This nanobody is designed to bind a bAvd-like domain-containing protein from bacteria, and the question is which side chains make it fit better. Every structure and every outcome below is computed; none has been checked in an experiment.

Both chains are numbered straight through from their first residue, with no antibody numbering scheme.

Target, bAvd-like domain-containing protein: MSSGSIPTVYVQWETFLHWLLDRTEGFPKRLRFTLTSRIDNRALDVFERLVEARYSRDKINLLSAINRDLEILRLLLRIAHDRRALDHRAFDHATVQIDTTGRMIGGWLRQQRQRSNTR

Starting nanobody: QVQLVESGGGSVQAGGSLRLSCAASGQTKRIRLYGWFRQAPGKEREGVAALNVLLGKTYYADSVKGRFTVSLDNAKNTVYLQMNSLKPEDTALYYCAANHEFFKDMLEPEFYSYWGQGTQVTVSA

The binding site is mostly helical, and it mixes greasy patches with many charges. In the starting design, three loops share the work. In CDR1, the binder's Arg32 forms salt bridges with the target's Asp45 and Glu48, hydrogen-bonds to the side chain and backbone of the target's Asn41, and lies against its Leu44. In CDR2, the binder's Leu54 and Leu55 cover an apolar patch that includes the target's Leu17, Leu44 and Phe47. In CDR3, Phe102 rests on the target's Asp40 and Leu44, Lys104 reaches the target's Glu25 and Asp40, Asp105 pairs with the target's Arg32, and Phe111 meets the target's Phe33. This design is the first baseline.

One mutant carries two swaps, arginine 32 to aspartate and phenylalanine 102 to aspartate. Its predicted affinity is far lower, so the baseline stays. The model finds no reliable placement for either new side chain, which leaves no new contacts to read. A likely reason is charge: the old Arg32 and Phe102 sit near the target's Asp40, Asp45 and Glu48, where more negative charge should be repelled. The pair can't show which swap costs more.

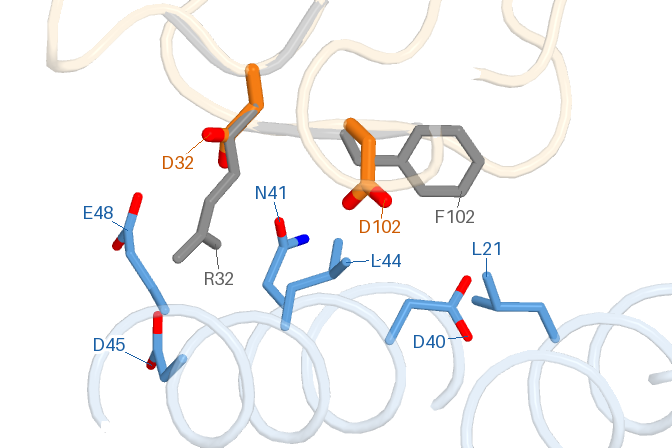
Arginine 32 to aspartate and phenylalanine 102 to aspartate, laid onto the earlier design's pose, with the old side chains in gray, the new ones in orange and target residues including Asp40, Asn41, Asp45 and Glu48 in blue. Dashes in these pictures mark polar contacts in a single prediction; the text counts only contacts that most of the models share.

Next is lysine 104 to histidine, in the middle of CDR3. Computed binding is about the same, and the swap is not carried forward. Lys104 has salt bridges with the target's Glu25 and Asp40, plus hydrogen bonds to Thr24 and the backbone of Leu21. His104 gives up the salt bridges but hydrogen-bonds to Thr24, Asp40 and the backbones of Leu21 and Glu25. The new hydrogen bonds may offset the lost charge pairing.

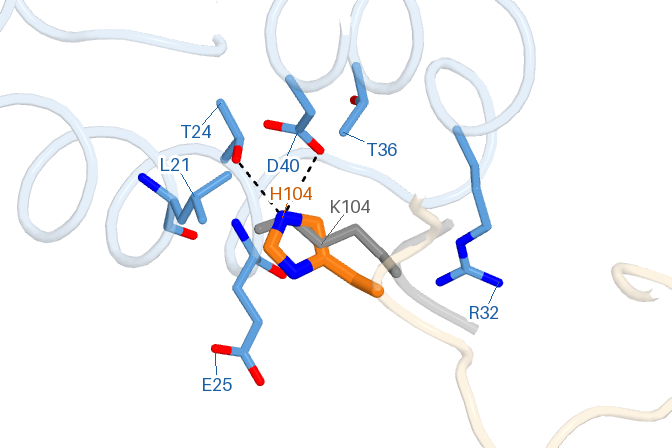
Lysine 104 to histidine, shown with the target's Leu21, Thr24, Glu25 and Asp40.

Phenylalanine 111 to valine changes the far end of CDR3. Predicted affinity is higher, and this mutant becomes the baseline. Both side chains lie against the same target residue, Phe33, so the contacts alone don't explain the gain. Perhaps a smaller apolar side chain simply suits this spot better than a bulky ring.

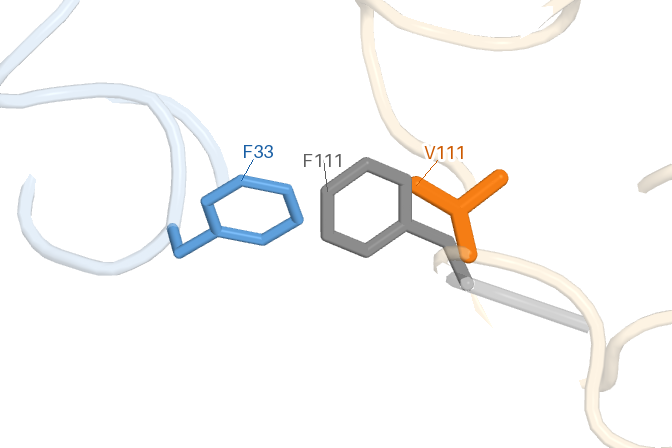
Phenylalanine 111 to valine, shown with the target's Phe33.

In CDR2, leucine 55 to valine trims another apolar side chain. This time computed binding goes down, and the baseline keeps its leucine. Leu55 sits on the target's Leu17 and His18; Val55 touches both and adds Leu21. The list of neighbors therefore doesn't account for the drop, though the shorter side chain may fill the space less well.

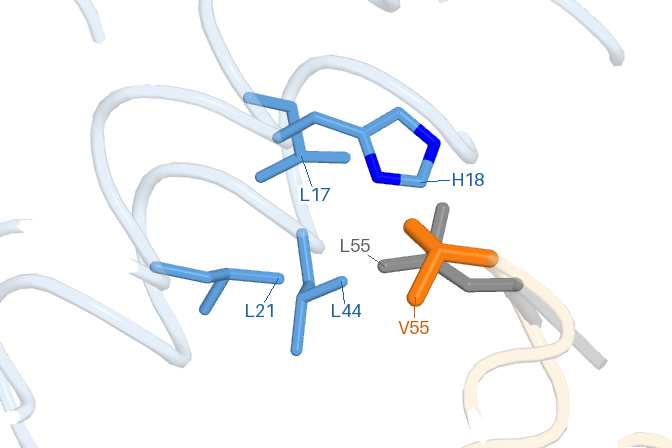
Leucine 55 to valine, shown with the target's Leu17, His18, Leu21 and Leu44.

Histidine 104 returns in a mutant that pairs it with a neighboring swap, phenylalanine 103 to tyrosine. Predicted affinity is higher than the baseline's, and both swaps are carried forward. Tyr103 keeps the old contacts with the target's Phe33 and Ser37, while His104 makes the same hydrogen bonds as before. Around them, Phe102 now also reaches the target's Leu21, Asp105 pairs with its Lys29, and Glu110 pairs with its Arg32. Those extra contacts may contribute, but the gain can't be assigned to either swap. Histidine alone made little difference, though that was in the earlier background with Phe111.

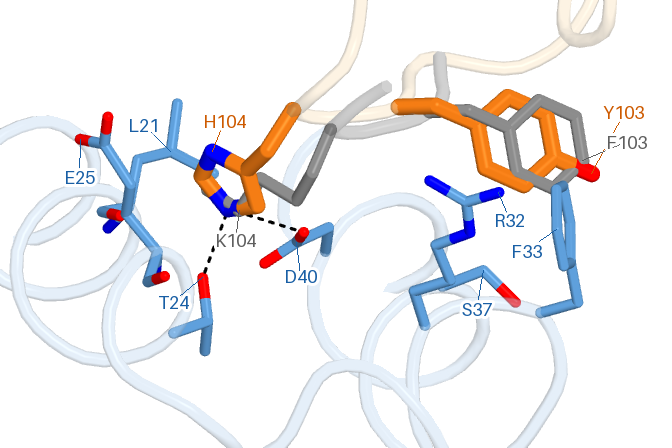
Lysine 104 to histidine and phenylalanine 103 to tyrosine, shown with target residues including Thr24, Glu25, Phe33 and Ser37.

Phenylalanine 102 to leucine keeps the position apolar but removes the ring. Computed binding falls a long way, and the baseline holds. Phe102 lies against the target's Leu21, Asp40 and Leu44, and its backbone hydrogen-bonds to Asn41. Leu102 keeps that hydrogen bond and both leucine contacts but loses Asp40. Nearby, His104 loses its hydrogen bond to the backbone of Leu21, and Asp105 its salt bridge with the target's Lys29. The site seems to want the size of an aromatic ring here, not just a greasy side chain.

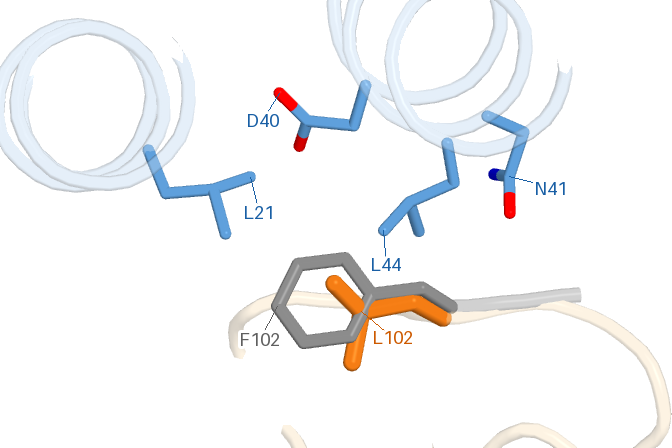
Phenylalanine 102 to leucine, shown with the target's Leu21, Asp40, Asn41 and Leu44.

Another double mutant combines arginine 32 to glutamine with glutamate 101 to isoleucine. Predicted affinity is lower, and neither swap is kept. Gln32 only grazes the target's Leu44 and Glu48, in place of Arg32's salt bridges and hydrogen bonds. Ile101 loses the hydrogen bond that Glu101 makes to the target's Asn41 and keeps just a slight contact. Both changes replace polar or charged contacts with weak ones, which fits the drop without dividing the blame.

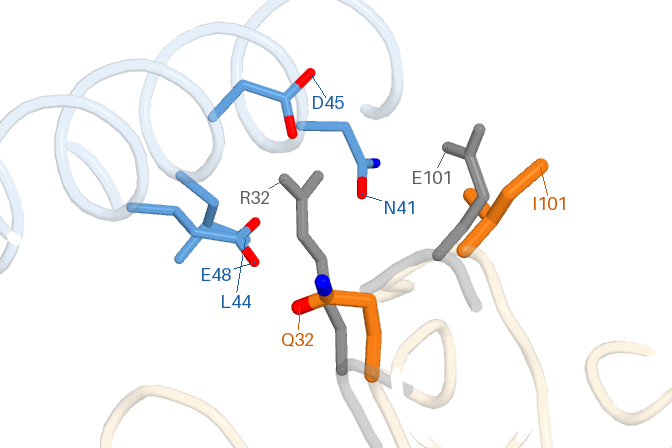
Arginine 32 to glutamine and glutamate 101 to isoleucine, shown with the target's Asn41, Leu44, Asp45 and Glu48.

Two CDR3 swaps come next: glutamate 101 to asparagine and aspartate 105 to glycine. Computed binding rises strongly, and the pair joins the baseline. On paper, contacts are lost. Asn101 still lies against the target's Asn41 but drops the hydrogen bond, and Gly105 gives up Asp105's salt bridges with the target's Lys29 and Arg32. Elsewhere, the binder's Lys57 gains a salt bridge with the target's Asp22. That one gain hardly seems enough to explain so large a rise, and the two swaps were not separated.

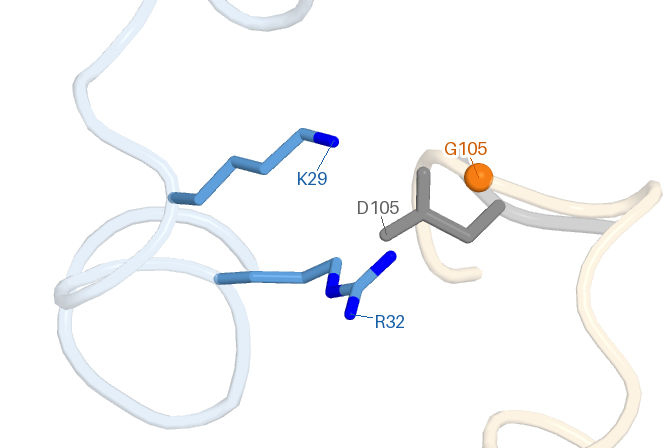
Aspartate 105 to glycine, shown with the target's Lys29 and Arg32.

Arginine 32 to lysine keeps the positive charge, and it comes with leucine 55 to glutamine. Predicted affinity is far lower, and the baseline stays. Lys32 still lies against the target's Leu44 and pairs with Asp45, but it loses the salt bridge with Glu48 and both hydrogen bonds to Asn41. Gln55 swaps an apolar contact with the target's His18 for a hydrogen bond. Positive charge at 32 may not be enough without arginine's wider set of polar contacts, though Gln55 may share the cost.

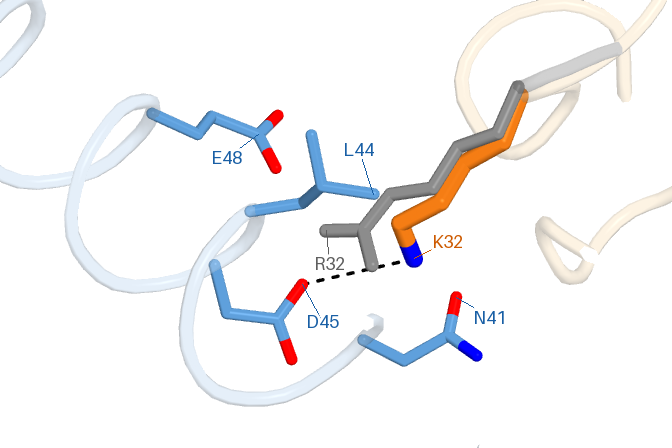
Arginine 32 to lysine, shown with the target's Asn41, Leu44, Asp45 and Glu48.

Asparagine 101 to threonine is tried together with tyrosine 103 back to phenylalanine. Computed binding hardly moves, and the baseline is unchanged. Thr101 has only a light contact with the target's Asn41, while Phe103 covers the same Phe33 and Ser37 as Tyr103. The shared aromatic ring may be what counts at 103, since losing the hydroxyl changes neither contact.

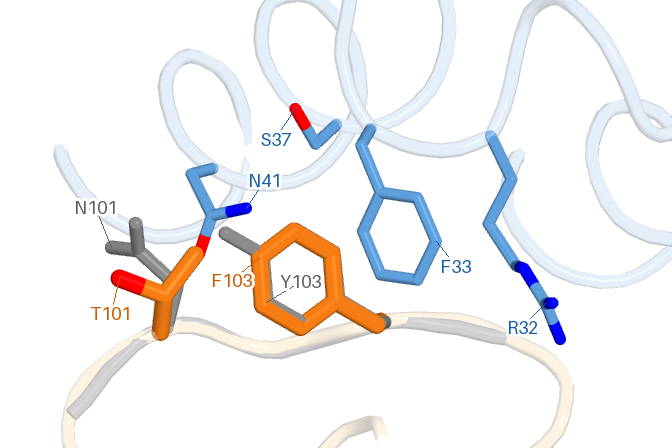
Tyrosine 103 to phenylalanine and asparagine 101 to threonine, shown with the target's Arg32, Phe33, Ser37 and Asn41.

Two larger apolar changes meet in one mutant, arginine 32 to phenylalanine and leucine 55 to phenylalanine. Predicted affinity drops severely, so neither is adopted. Phe32 rests on the target's Leu44 and Glu48 but can't replace the salt bridges or hydrogen bonds. Phe55 actually gains contact with the target's Leu17. Meanwhile Leu54 loses Leu44, and Lys57 loses its pairing with Asp22. An uncharged ring beside the target's acids is a plausible problem, but the effects of the two swaps remain mixed.

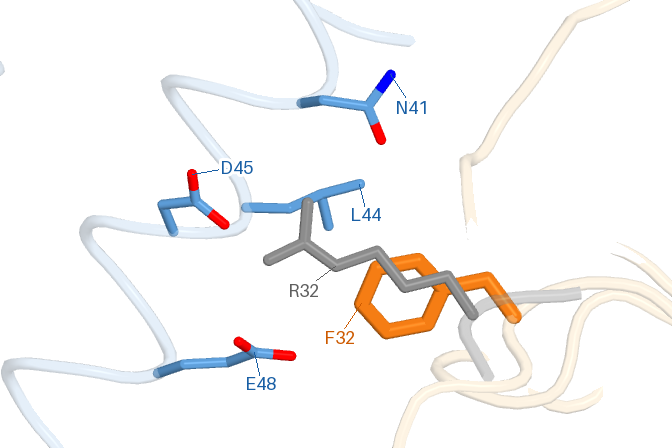
Arginine 32 to phenylalanine, shown with the target's Asn41, Leu44, Asp45 and Glu48.

Arginine 32 to leucine tests that position by itself. Computed binding goes down, and arginine remains in the baseline. Leu32 makes only slight contact with the target's Asn41 and Leu44. Leu55 picks up Leu44, but Lys57 loses its salt bridge with Asp22. With no other swap involved, the result suggests that an apolar side chain can't stand in for arginine's charge and hydrogen bonds.

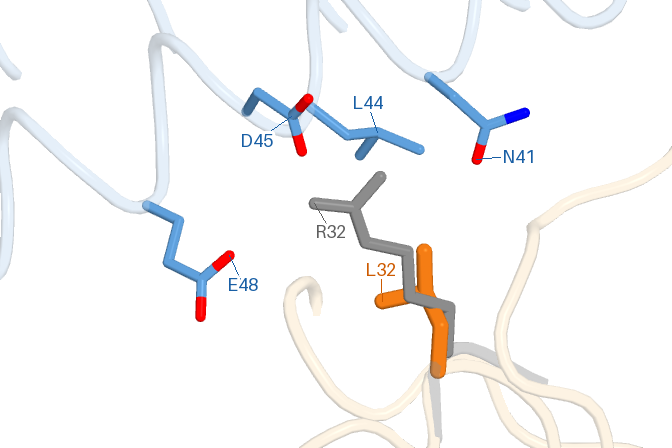
Arginine 32 to leucine, shown with the target's Asn41, Leu44, Asp45 and Glu48.

Arginine 32 to histidine is paired with glutamate 110 to tyrosine. The mutant's predicted affinity is far below the baseline's, and the baseline stands. His32 merely brushes the target's Glu48. Tyr110 still covers the target's Phe33 and hydrogen-bonds to its Arg32, but the salt bridge is gone. Two other pairings also vanish, Lys57 with Asp22 and Glu108 with the target's Lys29. Lost charge pairing is a reasonable explanation for the pair as a whole.

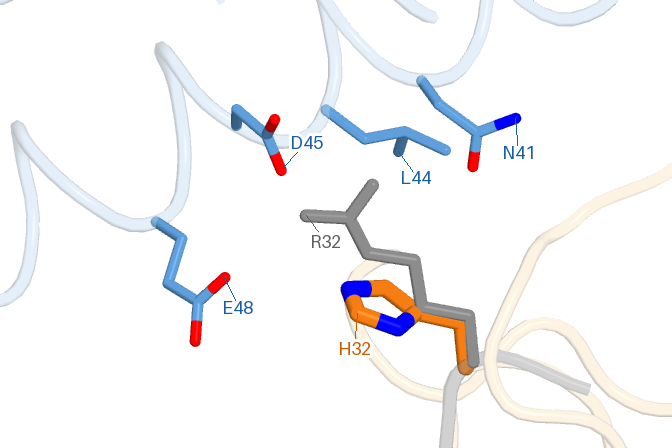
Arginine 32 to histidine, shown with the target's Asn41, Leu44, Asp45 and Glu48.

Phenylalanine 102 to valine joins glycine 105 to glutamate. Computed binding again falls sharply, and both swaps are dropped. Val102 keeps its backbone hydrogen bond to the target's Asn41 and its contact with Leu44, but loses Leu21 and Asp40. Glu105 forms a new salt bridge with the target's Arg32, yet Leu55 loses His18 and Lys57 loses Asp22. The smaller side chain at 102 probably hurts, as leucine did there; whether Glu105 helps or harms is unclear.

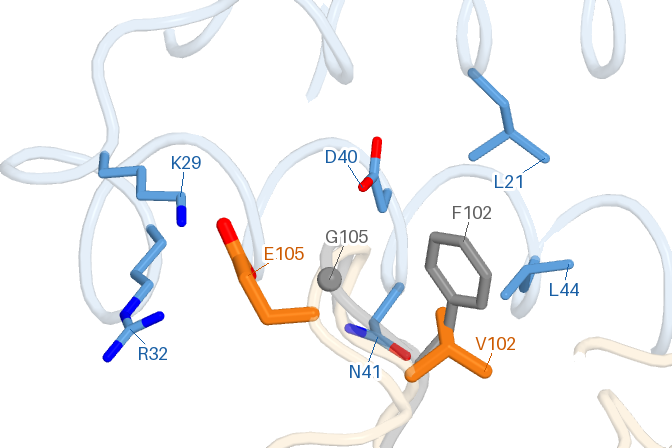
Phenylalanine 102 to valine and glycine 105 to glutamate, shown with target residues including Leu21, Arg32, Asp40 and Leu44.

Leucine 54 to methionine and valine 111 to serine touch both sides of the interface. Predicted affinity is lower, and the baseline keeps Leu54 and Val111. Met54 contacts more of the target than Leu54 does, adding Phe47 and Glu48 to Leu44. Ser111 has only a faint contact with Phe33. Placing a small polar side chain against that ring may explain the loss, but methionine's share is unknown.

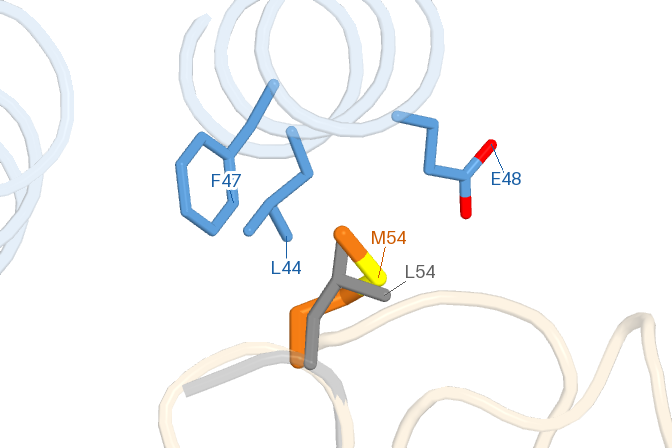
Leucine 54 to methionine, shown with the target's Leu44, Phe47 and Glu48.

The best design is therefore the baseline carrying Asn101, Tyr103, His104, Gly105 and Val111. Its predicted affinity is far higher than the starting design's, and its modelled interface is confident.

Best nanobody: QVQLVESGGGSVQAGGSLRLSCAASGQTKRIRLYGWFRQAPGKEREGVAALNVLLGKTYYADSVKGRFTVSLDNAKNTVYLQMNSLKPEDTALYYCAANHNFYHGMLEPEVYSYWGQGTQVTVSA

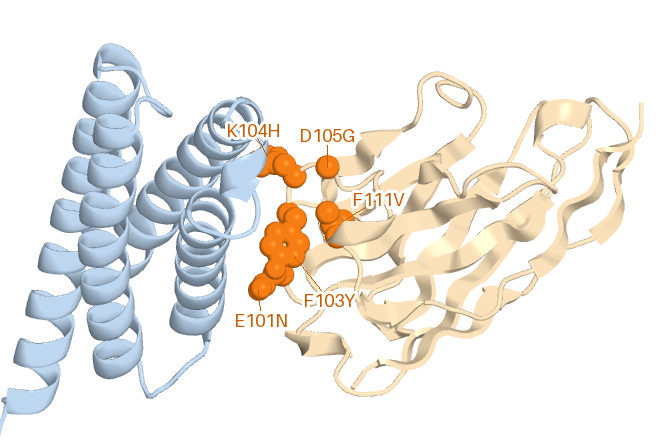
The whole complex, with the target in pale blue, the binder in pale orange and the side chains that differ from the start as orange spheres.

For this target, the predictions favor arginine at binder position 32, where it can meet Asn41, Asp45 and Glu48 together. Every replacement tried there comes out lower, although only leucine was tested alone. They also favor phenylalanine at 102: leucine alone is much worse, and the mutants with valine or aspartate fall too. Leucine is the best choice seen at 55, with valine alone lower and glutamine and phenylalanine tested only beside changes at 32.

Against the target's Phe33, position 111 favors a compact apolar valine over phenylalanine, and probably over serine. An aromatic side chain suits 103, with little sign that the hydroxyl matters. Histidine is well tolerated at 104, where it can hydrogen-bond across the polar patch. Asparagine at 101 with glycine at 105 is strongly favored as a pair, for reasons the contacts leave open. What to avoid, on these predictions, is losing the positive charge at 32, shrinking the ring at 102, or assuming that one more contact means a better binder.